# Reading a nanobody interface on an AlpA family regulator

The target is an AlpA family transcriptional regulator from Pseudomonadota, or possibly one domain of it, and the binder is a nanobody.

Target sequence: MQSQPVTLIRRVELQRRVGLSKSAIYDRLDPKSTRHDPSFPRPVSLGGGRAVGFLEHEVDAYIAALVEASRAAA

Starting design: QVQLQESGGGLVQPGGSLRLSCAASGTIVSRNILGWYRQAPGKERELVASIYGDGLTGYAESVEGRFTISRDNVKNTLYLQMNSLKPEDTAMYYCRDFTTRSWGQGTQVTVSS

Modelled complex:
């Protein structure tokens, strides 16, 4: 048994899962944006940087963290 | 492997203040989504405060205006400043890394006259 499978998803699927527009995702990734989010999943460069994807488990973990952090106790 | 260690708890009179600290290893405090929970005897563990990667914060209504969550990226440390403490704030306080799903061991805060 080796390491768990690594699955990459592309930006369009990321948008669908997190419910964000293309520009909103860029804002979260851009260190110069006022909406920069260092906890947002970082893109993974494939094949010398020409293709990019996002690690599915990082996307899932990010969504789970947002859900828990936002579910304030009364 | 993430390890979180709380400190700064203790006994304090009503109206007093404490600052809790959470030292982290294996966690990037400047990046991860973090928070504080508390649990009083016989009660459910409840979320007290959250701080998101972009710096946005959230608080439980029972502590809003009295508690402040913050972080020090140089020291890789999460804080909870607790002011105007009340007896009902008495609880074990836990550091939570929402990103890694990790808990600290807790620090006791006791508010009594």
């Amino acid at each position: 048994m080796q390491s768990q499978p690594v699955t990459l998803i592309r930006r369009v699927e990321l948008q669908r899962r997190v419910g964000l527009s293309k520009s909103a995702i860029y804002d979260r990734l851009d260190p110069k944006s006022t909406r920069h989010d260092p906890s947002f999943p970082r893109p993974v460069s494939l094949g010398g940087g020409r293709a990019v994807g996002f690690l599915e488990h990082e996307v899932d973990a990010y969504i789970a963290a947002l859900v828990e952090a936002s579910r304030a106790a009364a | 492997q993430v390890q979180l260690q709380e400190s700064g708890g203790g006994l304090v009179q009503p109206g007093g203040s404490l600052r809790l600290s959470c030292a982290a290893s294996g966690t990037i405090v400047s990046r991860n989504i973090l928070g504080w929970y508390r649990q009083a005897p016989g009660k459910e563990r409840e979320l007290v405060a959250s701080i998101y990667g972009d710096g946005l914060t959230g608080y439980a209504e029972s502590v809003e205006g009295r508690f402040t969550i913050s972080r020090d990226n140089v020291k890789n440390t999460l804080y909870l400043q607790m002011n105007s403490l009340k007896p009902e704030d008495t609880a074990m306080y836990y550091c939570r890394d929402f990103t890694t799903r990790s808990w600290g061991q807790g620090t006791q805060v006791t508010v009594s006259s």

Residues are numbered sequentially along each chain, without an antibody numbering scheme. Every structure here, and every gain or loss, is a computational estimate rather than a measurement.

The starting nanobody lies along the target helix that carries Tyr62, Ala65, Leu66, Glu68 and Ala69. Its Ile33, Leu47, Ser50, Tyr52 and Phe98 cover this largely nonpolar surface, while its Tyr37 and Arg96 make polar contacts with target Glu68. To one side, binder Arg31 and Asp54 meet a target loop running through Asp37, Pro38 and Ser39.

Each variant is built on and compared with the parent sequence, meaning the best design so far. Substitutions are always in the nanobody.

## The CDRs across loop and helix

The first variant is p.Arg31Gln/p.Ser50Pro/p.Gly53Leu. In the parent, Arg31 rests on target Pro38 and hydrogen-bonds to the loop backbone, Ser50 packs and hydrogen-bonds at target Ala69, and Gly53 grazes the loop. The variant scores far below the parent, with no reliable placement on the target. Proline removes a hydroxyl and leucine adds bulk, but the three effects cannot be separated.

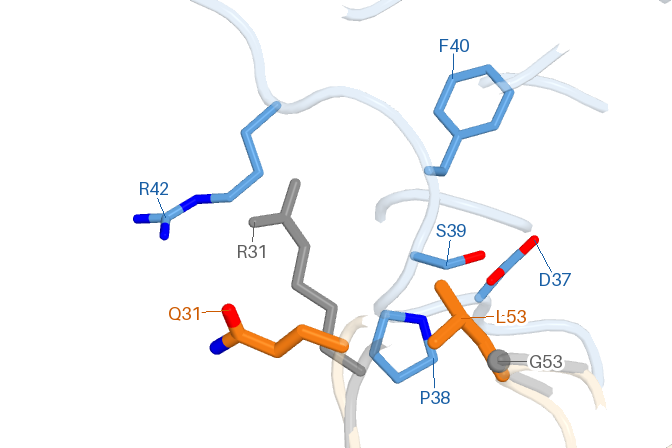
p.Arg31Gln and p.Gly53Leu laid onto the parent pose near target Asp37, Pro38, Ser39 and Arg42, with old side chains gray, new ones orange and target residues blue. The close-ups each come from a single predicted structure, whose polar contacts are dashed; the description keeps to bonds found in a majority of the models.

Next, p.Asn32Thr changes a CDR1 residue that has no consistent target contact. Computed binding goes up sharply, and this becomes the parent sequence. Thr32 only brushes target Ser39, while binder Arg31 and Ile33 give up their contacts with that serine. The contacts do not explain the gain, though a β-branched residue may help shape CDR1.

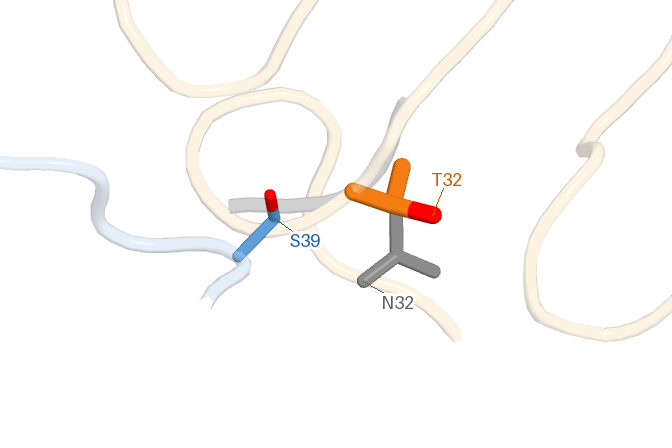
p.Asn32Thr beside target Ser39.

In CDR3, p.Phe98Trp enlarges a ring that lies against target Ala65, Glu68 and Ala69. The result is a large predicted loss, and no convincing complex forms. The indole may be too big for this patch of helix.

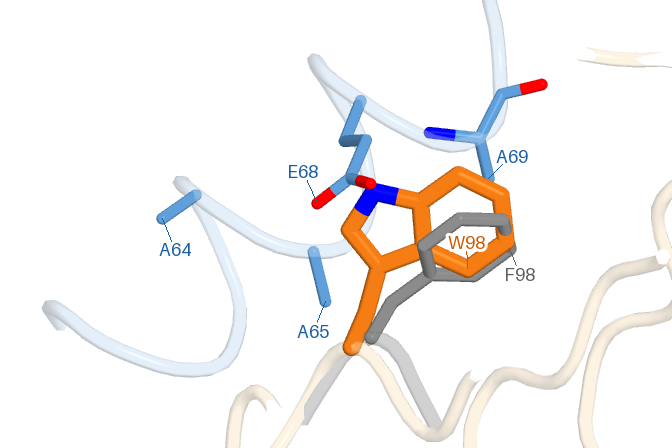
p.Phe98Trp on the parent pose, with target Ala64, Ala65, Glu68 and Ala69.

The variant p.Arg31Lys/p.Tyr59Leu/p.Phe98Tyr alters that same ring, an arginine now near the like charge of target Arg42, and a tyrosine that skims target Ala72 and Ala73. It is expected to be a much weaker binder, and its pose is uncertain. A new hydroxyl at position 98 could be awkward against alanines, although either other substitution might be responsible.

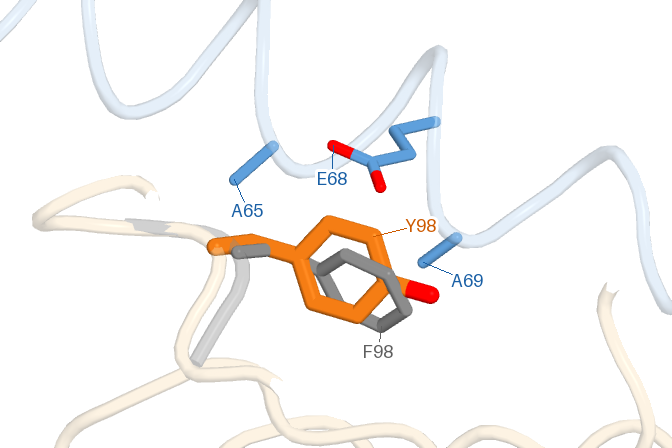
p.Phe98Tyr on the parent pose, with target Ala65, Glu68 and Ala69.

## The target's tail and the CDR1–CDR2 face

With p.Gly58Asn, a side chain appears where glycine only lightly touches target Ala72 and Ala73. This is predicted to be helpful, and Asn58 joins the parent sequence. Its amide hydrogen-bonds to the backbone of target Ala69 and Ser70, and binder Glu61 gains a backbone hydrogen bond with target Ala73 and packing on Ala74. Helix ends expose unpaired carbonyls, so the asparagine plausibly caps this one and helps settle the tail beyond it.

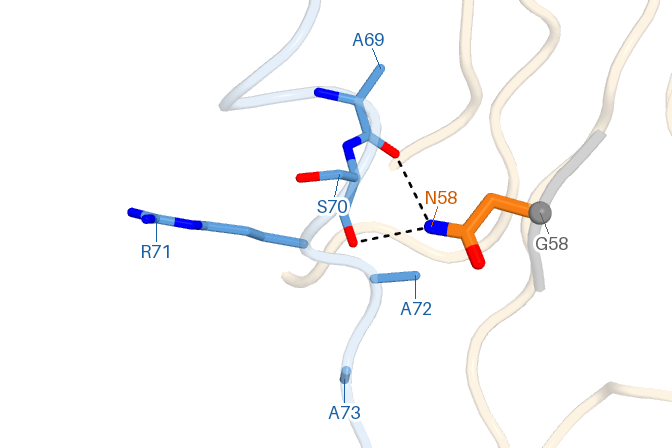
p.Gly58Asn with target Ala69, Ser70, Arg71, Ala72 and Ala73.

Ile33 nestles against target Tyr62, Ala65 and Leu66, and p.Ile33Tyr swaps it for a ring. Computed binding drops steeply, leaving no dependable pose. A compact aliphatic group probably fits here better than a long aromatic with a polar tip.

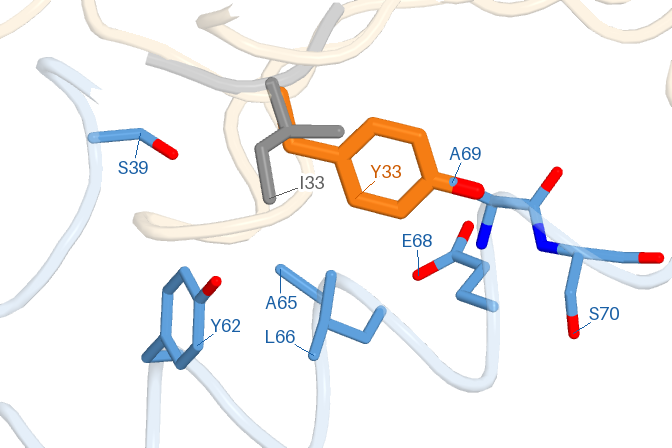
p.Ile33Tyr on the parent pose, with target Tyr62, Ala65, Leu66 and their neighbors.

The substitution p.Gly53Ala adds just a methyl group where glycine skirts target Asp37, Pro38 and Ser39. The variant scores far below the parent and cannot be placed with confidence. There may be no room for a side chain, or CDR2 may need a backbone shape that glycine allows. Either would also fit the earlier variant containing Leu53.

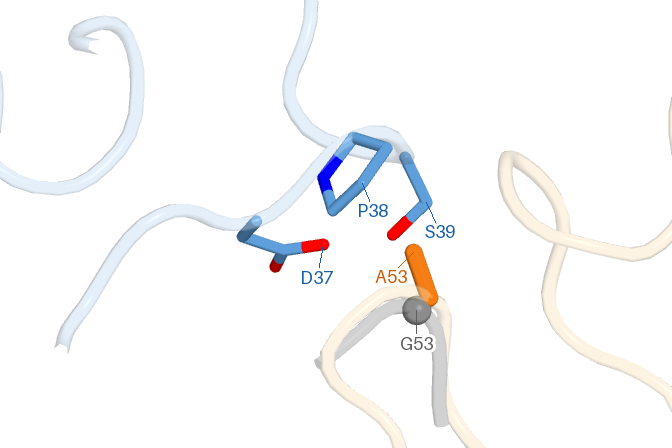
p.Gly53Ala on the parent pose, beside target Asp37, Pro38 and Ser39.

In p.Thr32Ser/p.Asp54Pro/p.Phe98Thr, the outgoing Thr32 and Asp54 lightly touch the target loop, while Phe98 covers the helix. The combination is predicted to be very harmful, with no settled binding mode. Less nonpolar surface at 98, a stiffened CDR2 and the lost branch at 32 are all possible causes.

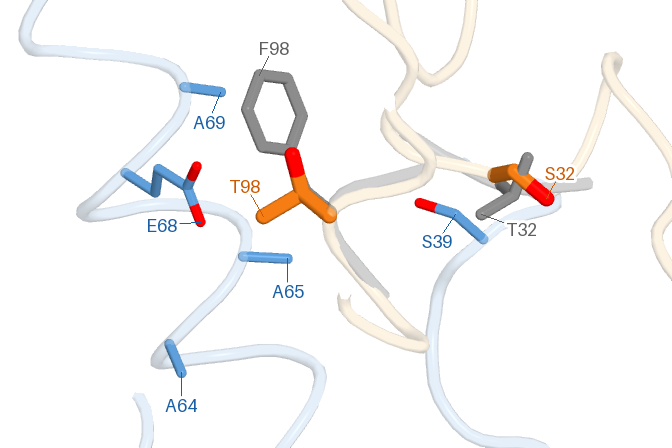
p.Phe98Thr and p.Thr32Ser on the parent pose, with target Ser39, Ala65, Glu68 and Ala69.

Then p.Arg31Trp replaces the arginine that leans on target Pro38 close to Arg42. A large predicted loss follows, and the model finds no trustworthy pose. Removing a like-charge pairing is evidently not enough, perhaps because a rigid indole cannot follow the loop as a flexible chain can.

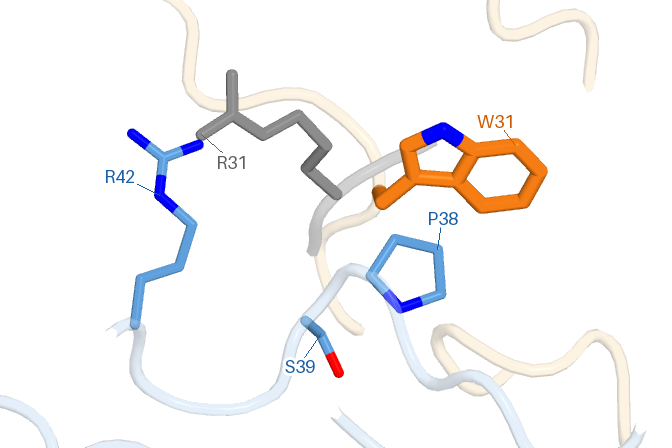
p.Arg31Trp on the parent pose, with target Pro38, Ser39 and Arg42.

## Around target Glu68 and Ala69

Binder Arg96 forms a salt bridge with target Glu68, and p.Arg96Tyr makes that position neutral and aromatic. The variant is expected to be a far weaker binder and lacks a reliable pose. The likely reason is that the glutamate loses its charge partner.

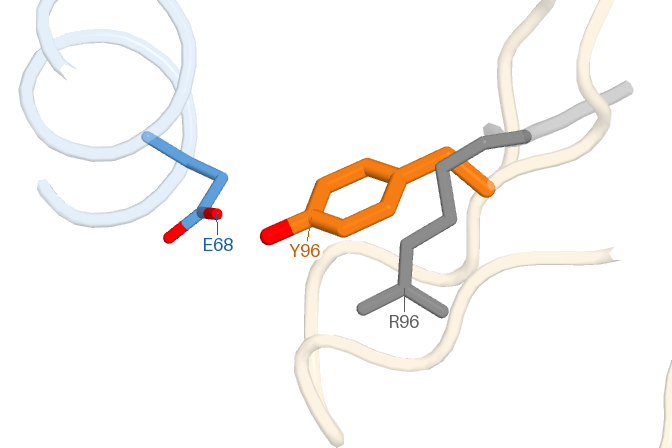
p.Arg96Tyr with target Glu68.

The substitution p.Ser50Lys lengthens a residue that sits against target Ala69 and hydrogen-bonds to its backbone. Computed binding goes down heavily, and the placement becomes uncertain. A long, charged chain probably cannot fit where serine lies so close to the helix.

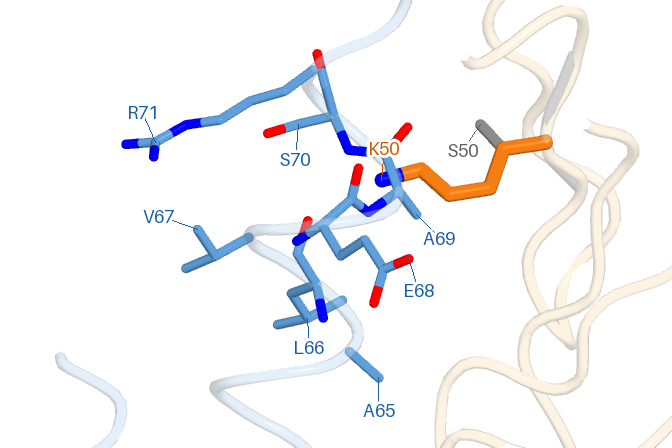
p.Ser50Lys on the parent pose, with target residues Ala65 through Arg71.

At the same contact with target Ala69, p.Ser50Tyr keeps a hydroxyl but mounts it on a ring. This also scores far below the parent, without a credible complex. The hydroxyl would lie much farther out, and the ring likely crowds the helix.

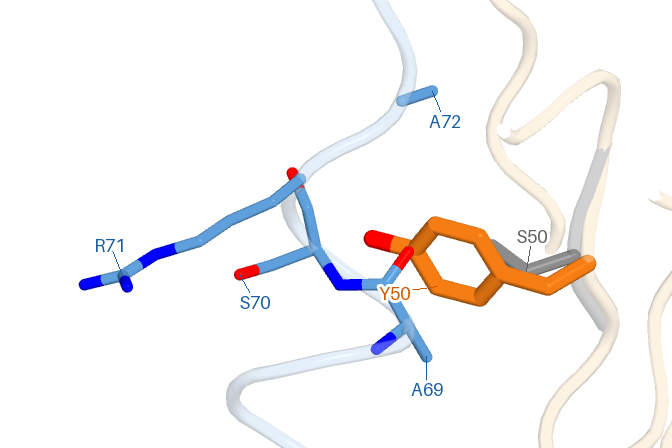
p.Ser50Tyr on the parent pose, with target Ala69, Ser70, Arg71 and Ala72.

## The helix face and its rim

The variant p.Ile28Asp/p.Asp54Tyr/p.Phe98Leu changes a residue with no stable target contact, one grazing target His36 to Pro38, and the ring over target Ala65, Glu68 and Ala69. It brings a predicted gain, and all three substitutions enter the parent sequence. Asp28 stays clear of the target, Tyr54 packs on target Asp37, and Leu98 keeps the contacts of phenylalanine. Binder Arg96 now also packs against target Glu68. Removing an acid near Asp37 and trimming position 98 both make chemical sense, but neither is tested alone.

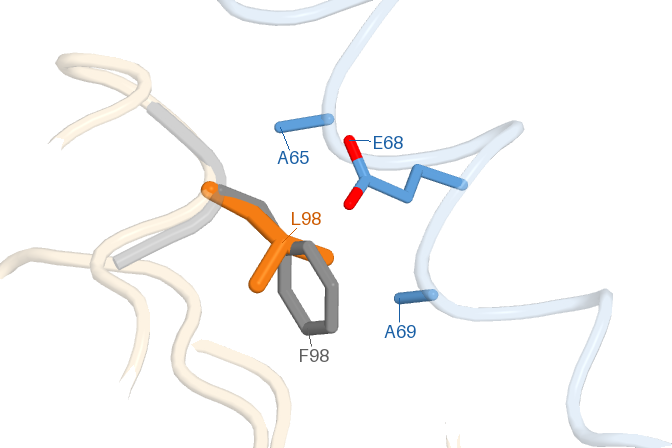
p.Phe98Leu with target Ala65, Glu68 and Ala69.

Back in CDR1, p.Thr32His replaces the threonine that brushes target Ser39. It is predicted to be harmful. His32 makes no lasting contact, binder Ile33 trades target Tyr62 for Ser39, and Arg96 loses its packing on target Glu68. Ile33 also touched Ser39 when position 32 was asparagine, which suggests that threonine works by positioning its neighbor.

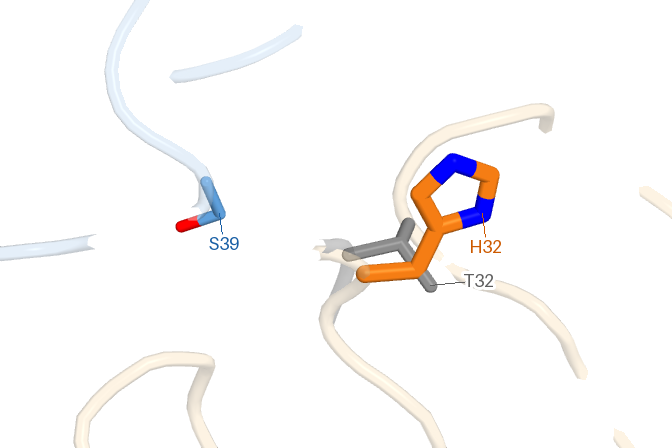
p.Thr32His near target Ser39.

Binder Tyr52 packs on target Leu66 and Ala69 and hydrogen-bonds to the Ser70 backbone, and p.Tyr52Leu removes its ring and hydroxyl. Computed binding goes down. Leucine retains only the Leu66 contact. Binder Asn58 loses its bond to target Ser70, and binder Glu46 and Leu47 lose their contacts with target Ala73. Tyrosine therefore seems to help organize the whole end of the helix.

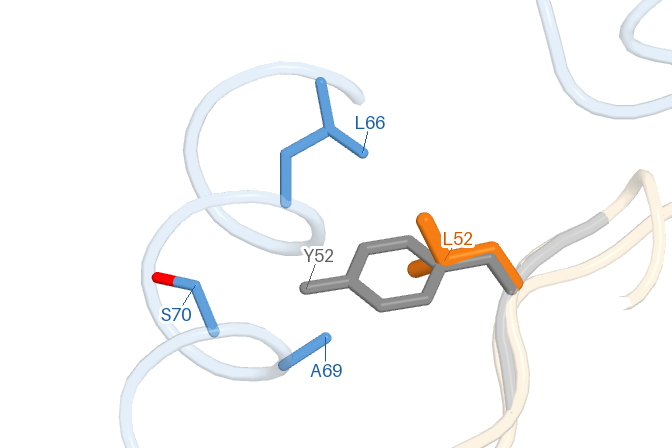
p.Tyr52Leu with target Leu66, Ala69 and Ser70.

The variant p.Arg31Met/p.Tyr52Leu/p.Arg96Glu combines that substitution with changes to the arginine lying on target Pro38 and Arg42 and the one bridging to target Glu68. The predicted loss is large, with no well-defined pose. Leu52 alone costs less, so the other changes probably add to it. Glu96 facing a target glutamate is a natural suspect, though it is not isolated.

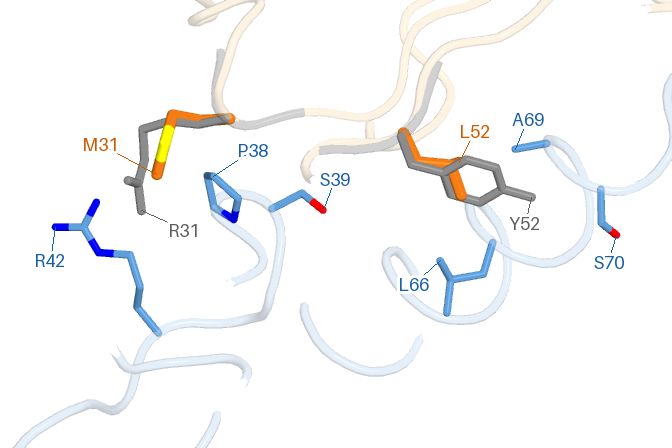
p.Arg31Met and p.Tyr52Leu on the parent pose, with target Pro38, Arg42, Leu66, Ala69 and Ser70.

In p.Ser30Met/p.Asn58His/p.Leu98Arg, the old residues respectively graze target Pro38, hydrogen-bond to the helix end and cover target Ala65, Glu68 and Ala69. This is expected to be a much weaker binder, and no clear pose emerges. Histidine may miss the backbone bonds, and arginine may suit the alanines poorly despite the nearby glutamate, but their shares are unknown.

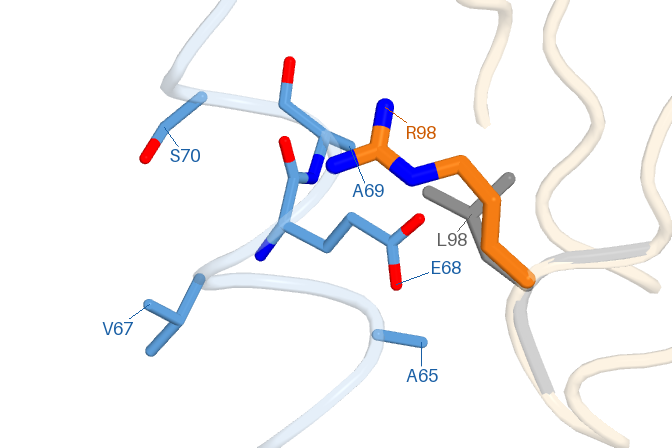
p.Leu98Arg on the parent pose, with target Ala65, Glu68, Ala69 and their neighbors.

With p.Ser50Asn, the serine packed and hydrogen-bonded at target Ala69 becomes a somewhat larger polar residue. The variant scores below the parent. Asn50 keeps the backbone bond but loses the packing. Binder Ile33 also slips off target Tyr62 and Leu66, and binder Tyr37 stops packing on target Glu68. Even modest bulk appears to push the surfaces apart, consistent with the larger losses for lysine and tyrosine.

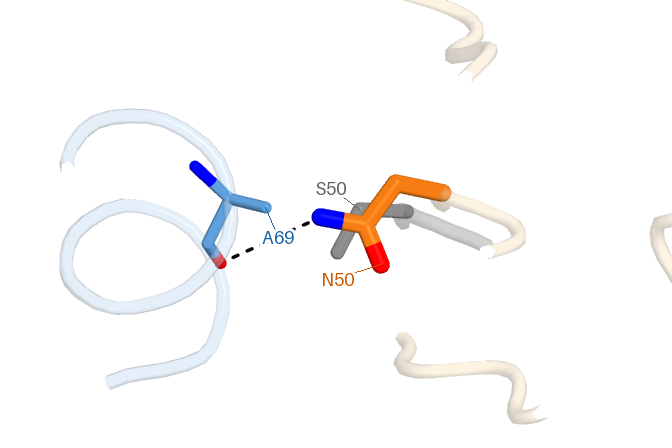
p.Ser50Asn with target Ala69.

## The interface as a whole

The best design is p.Ile28Asp/p.Asn32Thr/p.Asp54Tyr/p.Gly58Asn/p.Phe98Leu. It scores far above the starting nanobody, and its interface is modelled with confidence.

Final design: QVQLQESGGGLVQPGGSLRLSCAASGTDVSRTILGWYRQAPGKERELVASIYGYGLTNYAESVEGRFTISRDNVKNTLYLQMNSLKPEDTAMYYCRDLTTRSWGQGTQVTVSS

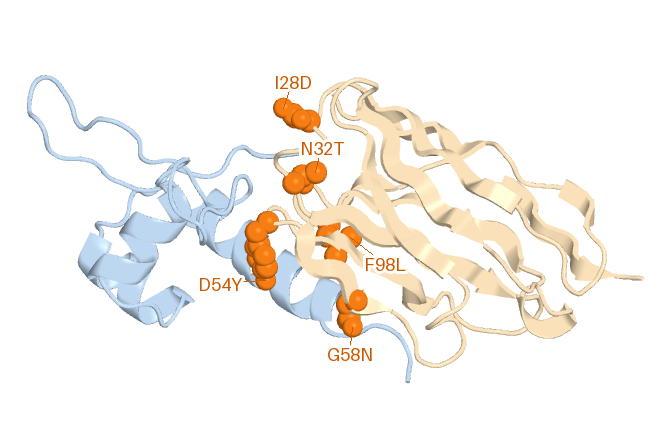
The final complex, with the target pale blue, the binder pale orange and side chains that differ from the start as orange spheres.

The predictions favor close, nonpolar coverage of the target helix. Binder Ile33 meets target Tyr62, Ala65 and Leu66, while leucine or phenylalanine at 98 covers Ala65, Glu68 and Ala69. Target Glu68 is best served by a positive partner, binder Arg96, alongside a hydrogen bond from Tyr37.

At the helix end, the predictions favor hydrogen bonds to the target backbone from a small Ser50, an aromatic Tyr52 and the amide of Asn58. Framework residues Glu46, Leu47, Ala60 and Glu61 hold the target's alanine tail. Beside the target loop, the favored binder residues are Arg31, Thr32 and Gly53, with Tyr54 supported only as part of a combination.

What the predictions chiefly disfavor is extra bulk in the binder: a side chain at 53, anything larger than serine at 50, tyrosine at 33, or tryptophan at 31 or 98. They also argue against giving up the charge at 96 or the ring and hydroxyl at 52.